Scientist: The target is a bacterial ChrR-like cupin domain-containing protein: MPKPELEFHTPSEEWSSAGTPGIWDRRLSHDPDTGDTTAFQRYEPGAASAPVVITHDFWEEVILLDGDLHDITAARTFTAGMYACRPPCMPHGPYRSETGCLMFVTTRY

The starting antibody Fv, numbered sequentially along each chain, is: VH: QVQLVESGGGVVQPGRSLRLSCAASGFTFSISDMHWVRQAPGKGLEWVAVIKFGPGKKYSVDSVKGRFTISRDNSKNTLFLQMNSLRAEDTAVYYCAKPGRVRYPEAYLGVWGQGTTVTVSS VL: QSVLTQPPSVSAAPGQKVTISCSGSSSITEYFVASWYQQLPGTAPKLLIYDNKLRPSGIPDRFSGSKSGTSTTLGITGLQTGDEADYYCGTADDYKQIFVFGGGTKLTVL

Colleague: The structures are all modelled, so every effect on binding is a prediction rather than a measurement.

Scientist: Is heavy Arg101Ser an upgrade over the starting parent?

Colleague: No, it's a large predicted downgrade. In CDR-H3, heavy Arg101 hydrogen-bonds to the backbone of target Thr34 and lies against Thr34, Gly35 and Tyr109. Serine probably lacks the reach to replace it, though this design yields no reliable model of the complex.

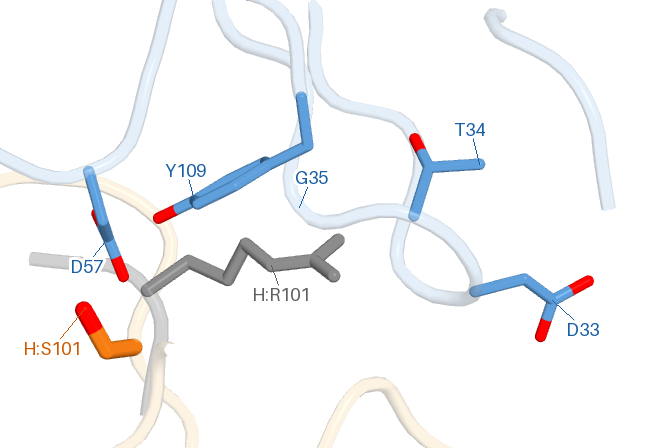
Heavy Arg101Ser, with the old side chain gray, the new one orange, and target residues including Thr34, Gly35 and Tyr109 blue. Throughout, dashed lines are the polar contacts of just the one model drawn; some don't hold up in repeat predictions, and the text doesn't count them.

Scientist: Where does light Tyr50Asn belong: stronger binder, weaker binder or no change?

Colleague: Weaker binder, by prediction. This framework tyrosine rests against target His30 and hydrogen-bonds to it. Asparagine's placement is uncertain, but a small amide is unlikely to supply both the ring's surface and the hydroxyl's reach.

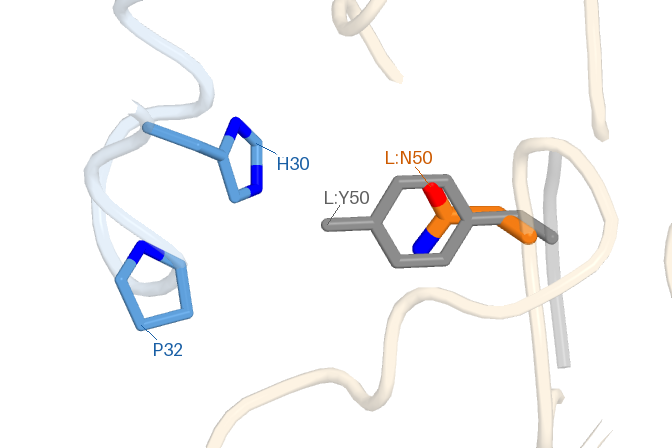
Light Tyr50Asn beside target His30 and Pro32.

Scientist: I need a binder at least as good as the parent. Does heavy Arg101Leu clear that bar?

Colleague: No, it's predicted to fall far short, with no dependable binding geometry. Leucine offers hydrophobic bulk, but its side chain cannot donate a hydrogen bond to target Thr34. Taken with serine, that suggests arginine's length and charged tip matter here.

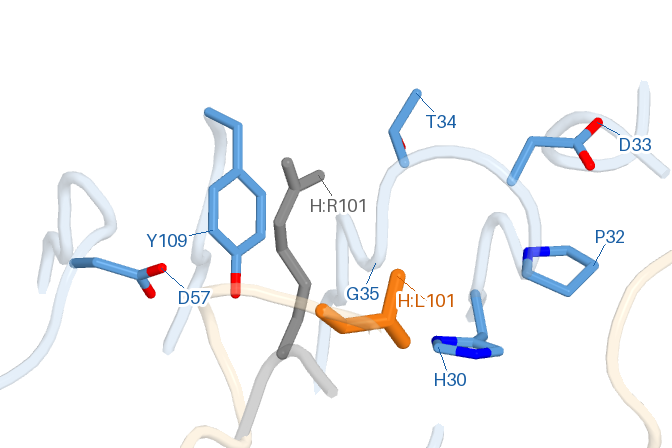
Heavy Arg101Leu laid onto the parent's pose, near target Thr34, Gly35 and Tyr109.

Scientist: Does light Ser57Arg favour or disfavour binding?

Colleague: It's expected to do neither, so the parent stays. The CDR-L2 serine hydrogen-bonds to target Asp33 and the Met1 backbone. Arginine instead lies against Asp33 in a salt bridge, while heavy Arg103 gains a bridge to target Glu60. The gains and losses apparently balance.

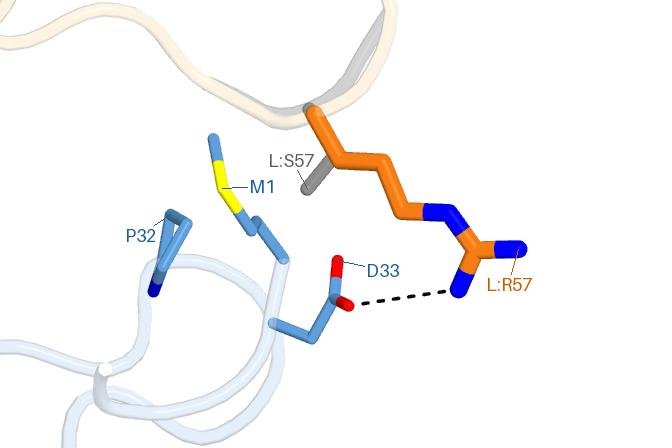
Light Ser57Arg with target Met1, Pro32 and Asp33.

Scientist: Is heavy Pro105His/light Tyr31Gly an upgrade?

Colleague: No, it's a steep computed downgrade, and the complex is uncertain. In the parent, heavy Pro105 touches target Ala18, while light Tyr31 in CDR-L1 covers target Ser17, Thr20, Pro21 and Trp24, its backbone hydrogen-bonding to Ser17. Losing the aromatic surface or proline's rigidity could each hurt, and the effects can't be separated.

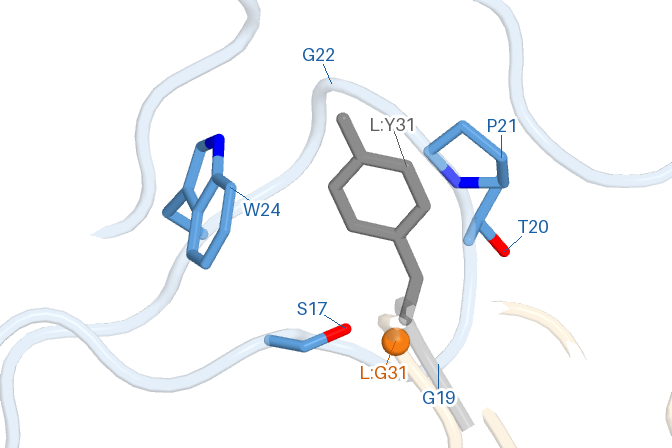
Light Tyr31Gly among target Ser17, Thr20, Pro21 and Trp24.

Scientist: Sort light Asp94Val for me: stronger, weaker or unchanged?

Colleague: Stronger in the prediction, and it becomes the parent. The CDR-L3 aspartate only grazes target Ala50; valine brushes Gly19 and Thr20 as well. An uncharged side chain may suit that patch better. The benefit could also be indirect: heavy Arg103 gains a salt bridge to target Glu60 and a hydrogen bond to Thr107, and heavy Tyr104 now hydrogen-bonds to target Asp25.

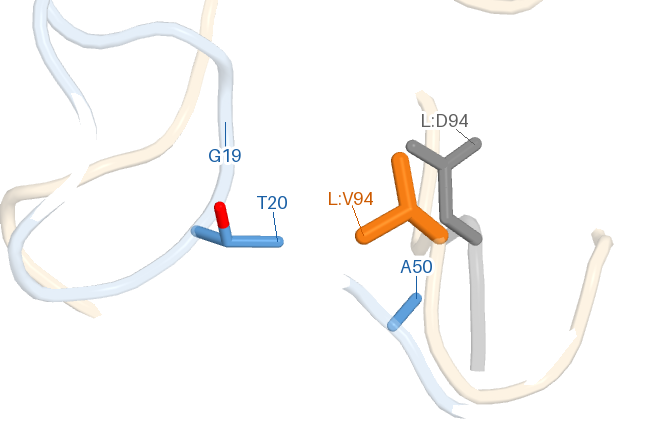
Light Asp94Val near target Gly19, Thr20 and Ala50.

Scientist: Does light Val33Gln/Val94Asp at least match this parent?

Colleague: No, its predicted binding falls well short, with no trustworthy pose. Light Val33 in CDR-L1 skims target Ser17, Ala18 and Gly19, where a longer, polar glutamine may fit poorly. Restoring light Asp94 also undoes the previous gain, so glutamine's share of the loss is unclear.

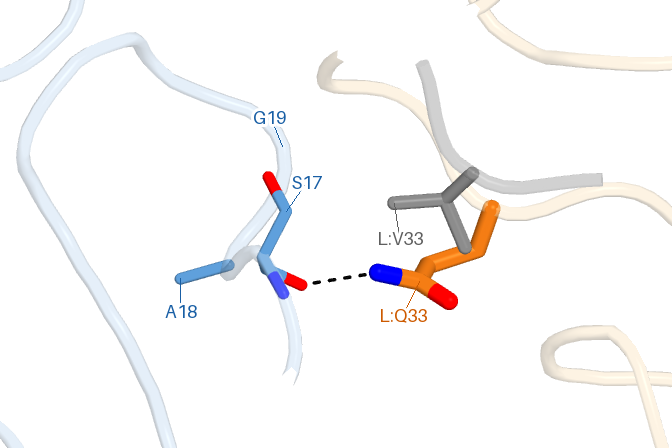
Light Val33Gln beside target Ser17, Ala18 and Gly19.

Scientist: Comment on whether heavy Arg103His favours binding.

Colleague: It strongly disfavours modelled binding. This CDR-H3 arginine reaches the target's strands, forming salt bridges with Asp25 and Glu60, hydrogen-bonding to Thr107 and lying along Thr37, Val105 and Thr107. The variant can't be placed reliably, but histidine, shorter and mostly neutral, presumably cannot sustain that network.

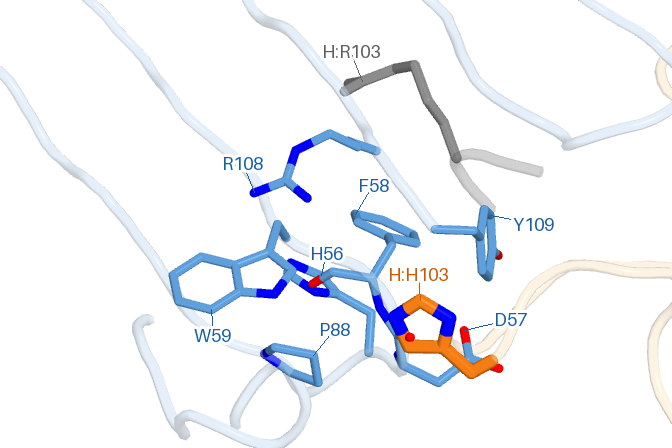
Heavy Arg103His laid onto the parent's pose, with target His56, Asp57, Phe58 and Tyr109.

Scientist: Would heavy Arg103Gly/light Tyr95Pro be an upgrade?

Colleague: No, a major downgrade is predicted, without a settled binding mode. Glycine removes the side chain that pairs with target Asp25 and Glu60. Proline replaces the CDR-L3 ring resting on target Ala50 and Pro51, and constrains the backbone. The histidine result makes losing arginine a likely cause, but either mutation could contribute.

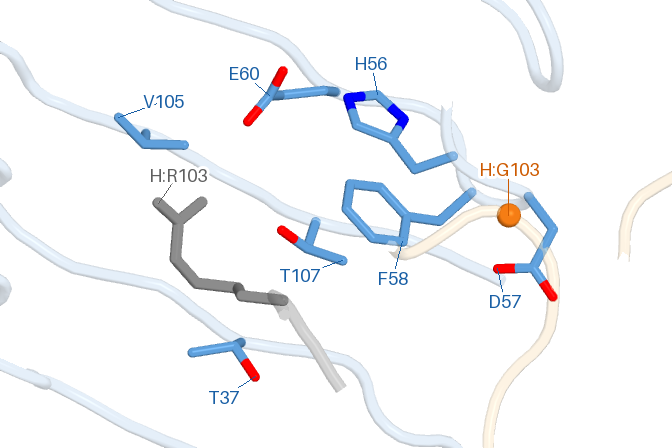
Heavy Arg103Gly laid onto the parent's pose, near target Thr37, Glu60, Val105 and Thr107.

Scientist: Which bin takes heavy Val102Gly: stronger, weaker or no change?

Colleague: A much stronger predicted binder, and the new parent. Both residues hydrogen-bond through their backbone to target Tyr109. Heavy Arg103 shifts its packing from target Thr107 to Asp25, and heavy Phe53 loses contact with target His56. Those changes hardly explain so large a gain; perhaps glycine lets CDR-H3 adopt a less strained conformation.

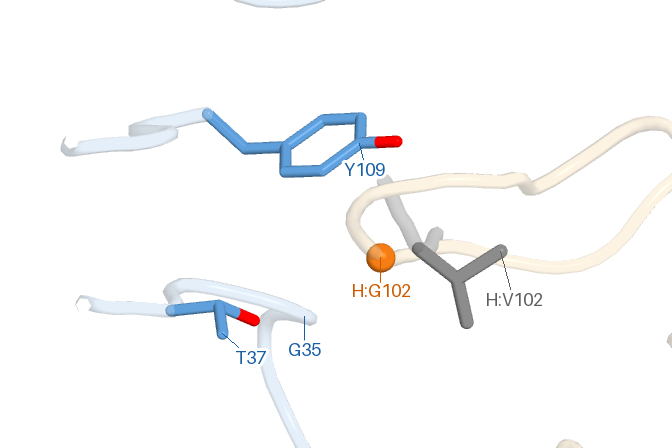
Heavy Val102Gly with target Gly35, Thr37 and Tyr109.

Scientist: With that parent as the bar, does heavy Ile31Val clear it?

Colleague: Yes, it roughly matches it in predicted binding, but isn't carried forward. Either side chain in CDR-H1 sits against target Asp57 and Cys89, so isoleucine's extra carbon seems dispensable. Light Gln97 picks up contact with target Val52, without evident benefit.

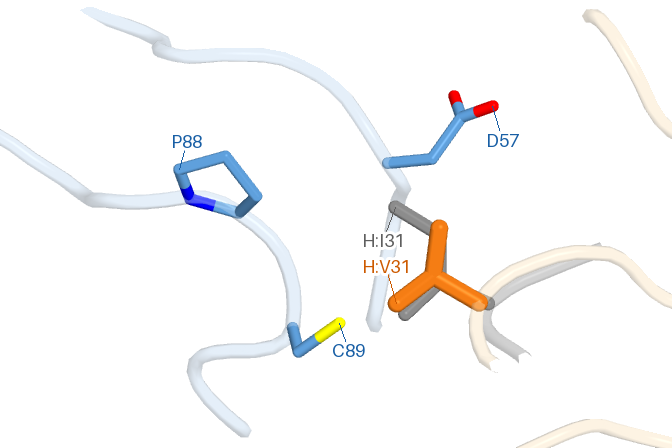
Heavy Ile31Val beside target Asp57, Pro88 and Cys89.

Scientist: Is heavy Gly102Gln favourable or unfavourable for binding?

Colleague: Highly unfavourable, as computed. The backbone bond to target Tyr109 survives, but heavy Phe53 returns to target His56, and heavy Arg103 shifts its packing back to target Thr107. Heavy Pro105 also loses target Phe58, and light Tyr31 loses target Gly19. A side chain here seems to undo the arrangement glycine permits.

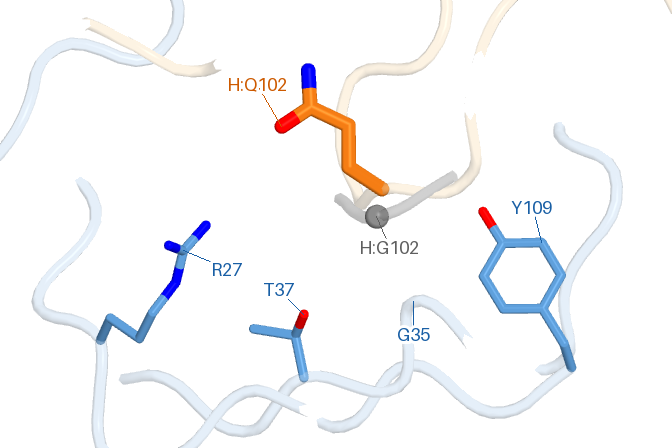
Heavy Gly102Gln among target Arg27, Gly35, Thr37 and Tyr109.

Scientist: Is heavy Pro105Asn/Ala107Phe an upgrade over the parent?

Colleague: Yes, it's a predicted upgrade, and both mutations carry forward. Heavy position 105 trades contact with target Phe58 for a hydrogen bond to Asp57. Heavy Phe107 reaches target Gly19, whereas alanine has no persistent contact. Either could help, evidently outweighing losses that include heavy Arg101's hydrogen bond to target Thr34.

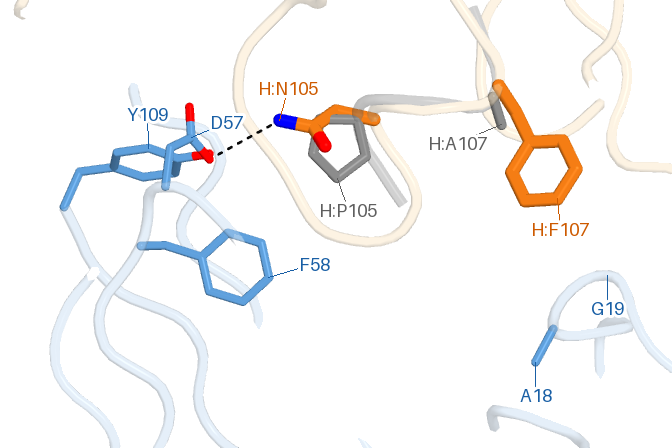
Heavy Pro105Asn/Ala107Phe with target Ala18, Gly19, Asp57 and Phe58.

Scientist: How would you sort heavy Gly102Tyr: stronger, weaker or unchanged?

Colleague: Weaker, the prediction says. Tyrosine keeps the backbone bond to target Tyr109 and adds contact with His30. However, light Tyr50 and Leu54 no longer rest against that histidine, and heavy Arg103 loses target Thr37. The new ring appears to gain its contact by displacing others.

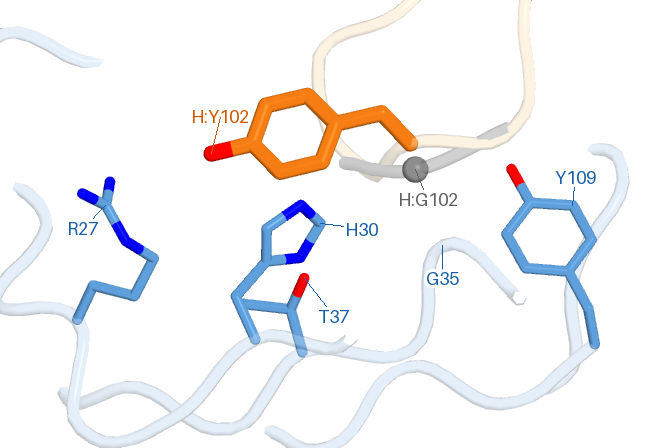
Heavy Gly102Tyr near target His30, Thr37 and Tyr109.

Scientist: Is heavy Asn105Pro/Tyr108Lys at least as good as the parent?

Colleague: Yes, it's predicted to surpass it, and takes over as parent. The restored proline gives up the hydrogen bond to target Asp57 and regains Phe58. Neither tyrosine nor lysine at heavy position 108 touches the target consistently. Loop shape or charge might matter, but the contacts don't settle which mutation helps.

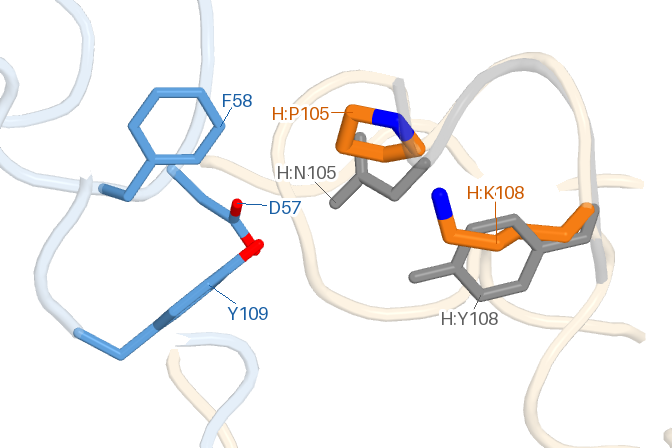
Heavy Asn105Pro/Tyr108Lys with target Asp57, Phe58 and Tyr109.

Scientist: Does heavy Gly102Asp/light Tyr50Ile favour or disfavour binding?

Colleague: It's expected to disfavour it. Aspartate retains the backbone bond to target Tyr109, but isoleucine loses tyrosine's packing and hydrogen bond with target His30. New contact between light Ser57 and target Asp33 doesn't compensate. Other replacements at each mutated position also fare worse, so both may contribute.

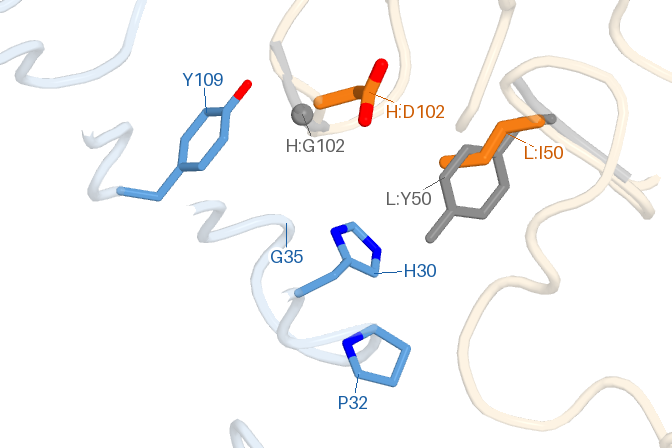
Heavy Gly102Asp/light Tyr50Ile near target His30, Pro32, Gly35 and Tyr109.

Scientist: Which design comes out best overall?

Colleague: The one carrying heavy Val102Gly/Ala107Phe/Tyr108Lys and light Asp94Val. Its interface is confidently modelled, and it's predicted to bind far better than the start: VH: QVQLVESGGGVVQPGRSLRLSCAASGFTFSISDMHWVRQAPGKGLEWVAVIKFGPGKKYSVDSVKGRFTISRDNSKNTLFLQMNSLRAEDTAVYYCAKPGRGRYPEFKLGVWGQGTTVTVSS VL: QSVLTQPPSVSAAPGQKVTISCSGSSSITEYFVASWYQQLPGTAPKLLIYDNKLRPSGIPDRFSGSKSGTSTTLGITGLQTGDEADYYCGTADVYKQIFVFGGGTKLTVL

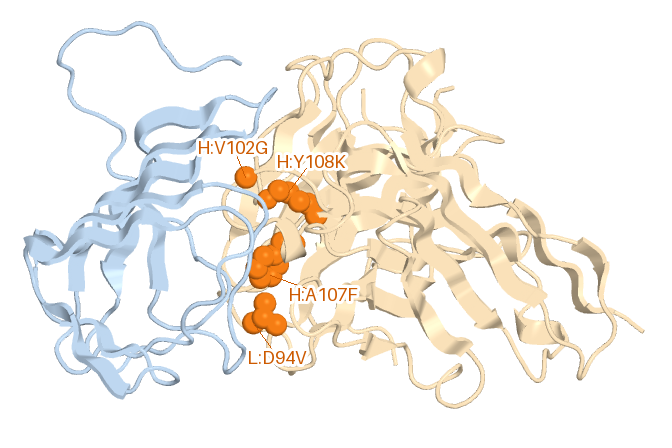
The final complex, with the target pale blue, the binder pale orange and side chains differing from the start as orange spheres.

Scientist: What does this target want from a binder?

Colleague: The predictions favour long, positive side chains flanking a glycine in CDR-H3. Heavy Arg101 lies against target Thr34 and Tyr109, heavy Gly102 offers its backbone to that tyrosine, and heavy Arg103 pairs with target Asp25 and Glu60. Further along, heavy Tyr104 hydrogen-bonds to target Asp25 and Gln41, and heavy Pro105 meets target Phe58. Heavy Phe107 and Lys108 are favoured together, though neither is assessed alone.

On the light chain, they favour Tyr50 against target His30, and valine over aspartate at light position 94. Light Tyr31 and Tyr95 provide aromatic cover for the target loops around Pro21 and Pro51, although the case for keeping them rests on paired mutations. Heavy position 31 tolerates valine, and light position 57 tolerates arginine.

For predicted binding, avoid shortening either CDR-H3 arginine, stripping those light-chain rings, or adding a side chain at heavy position 102, even one that makes a new contact.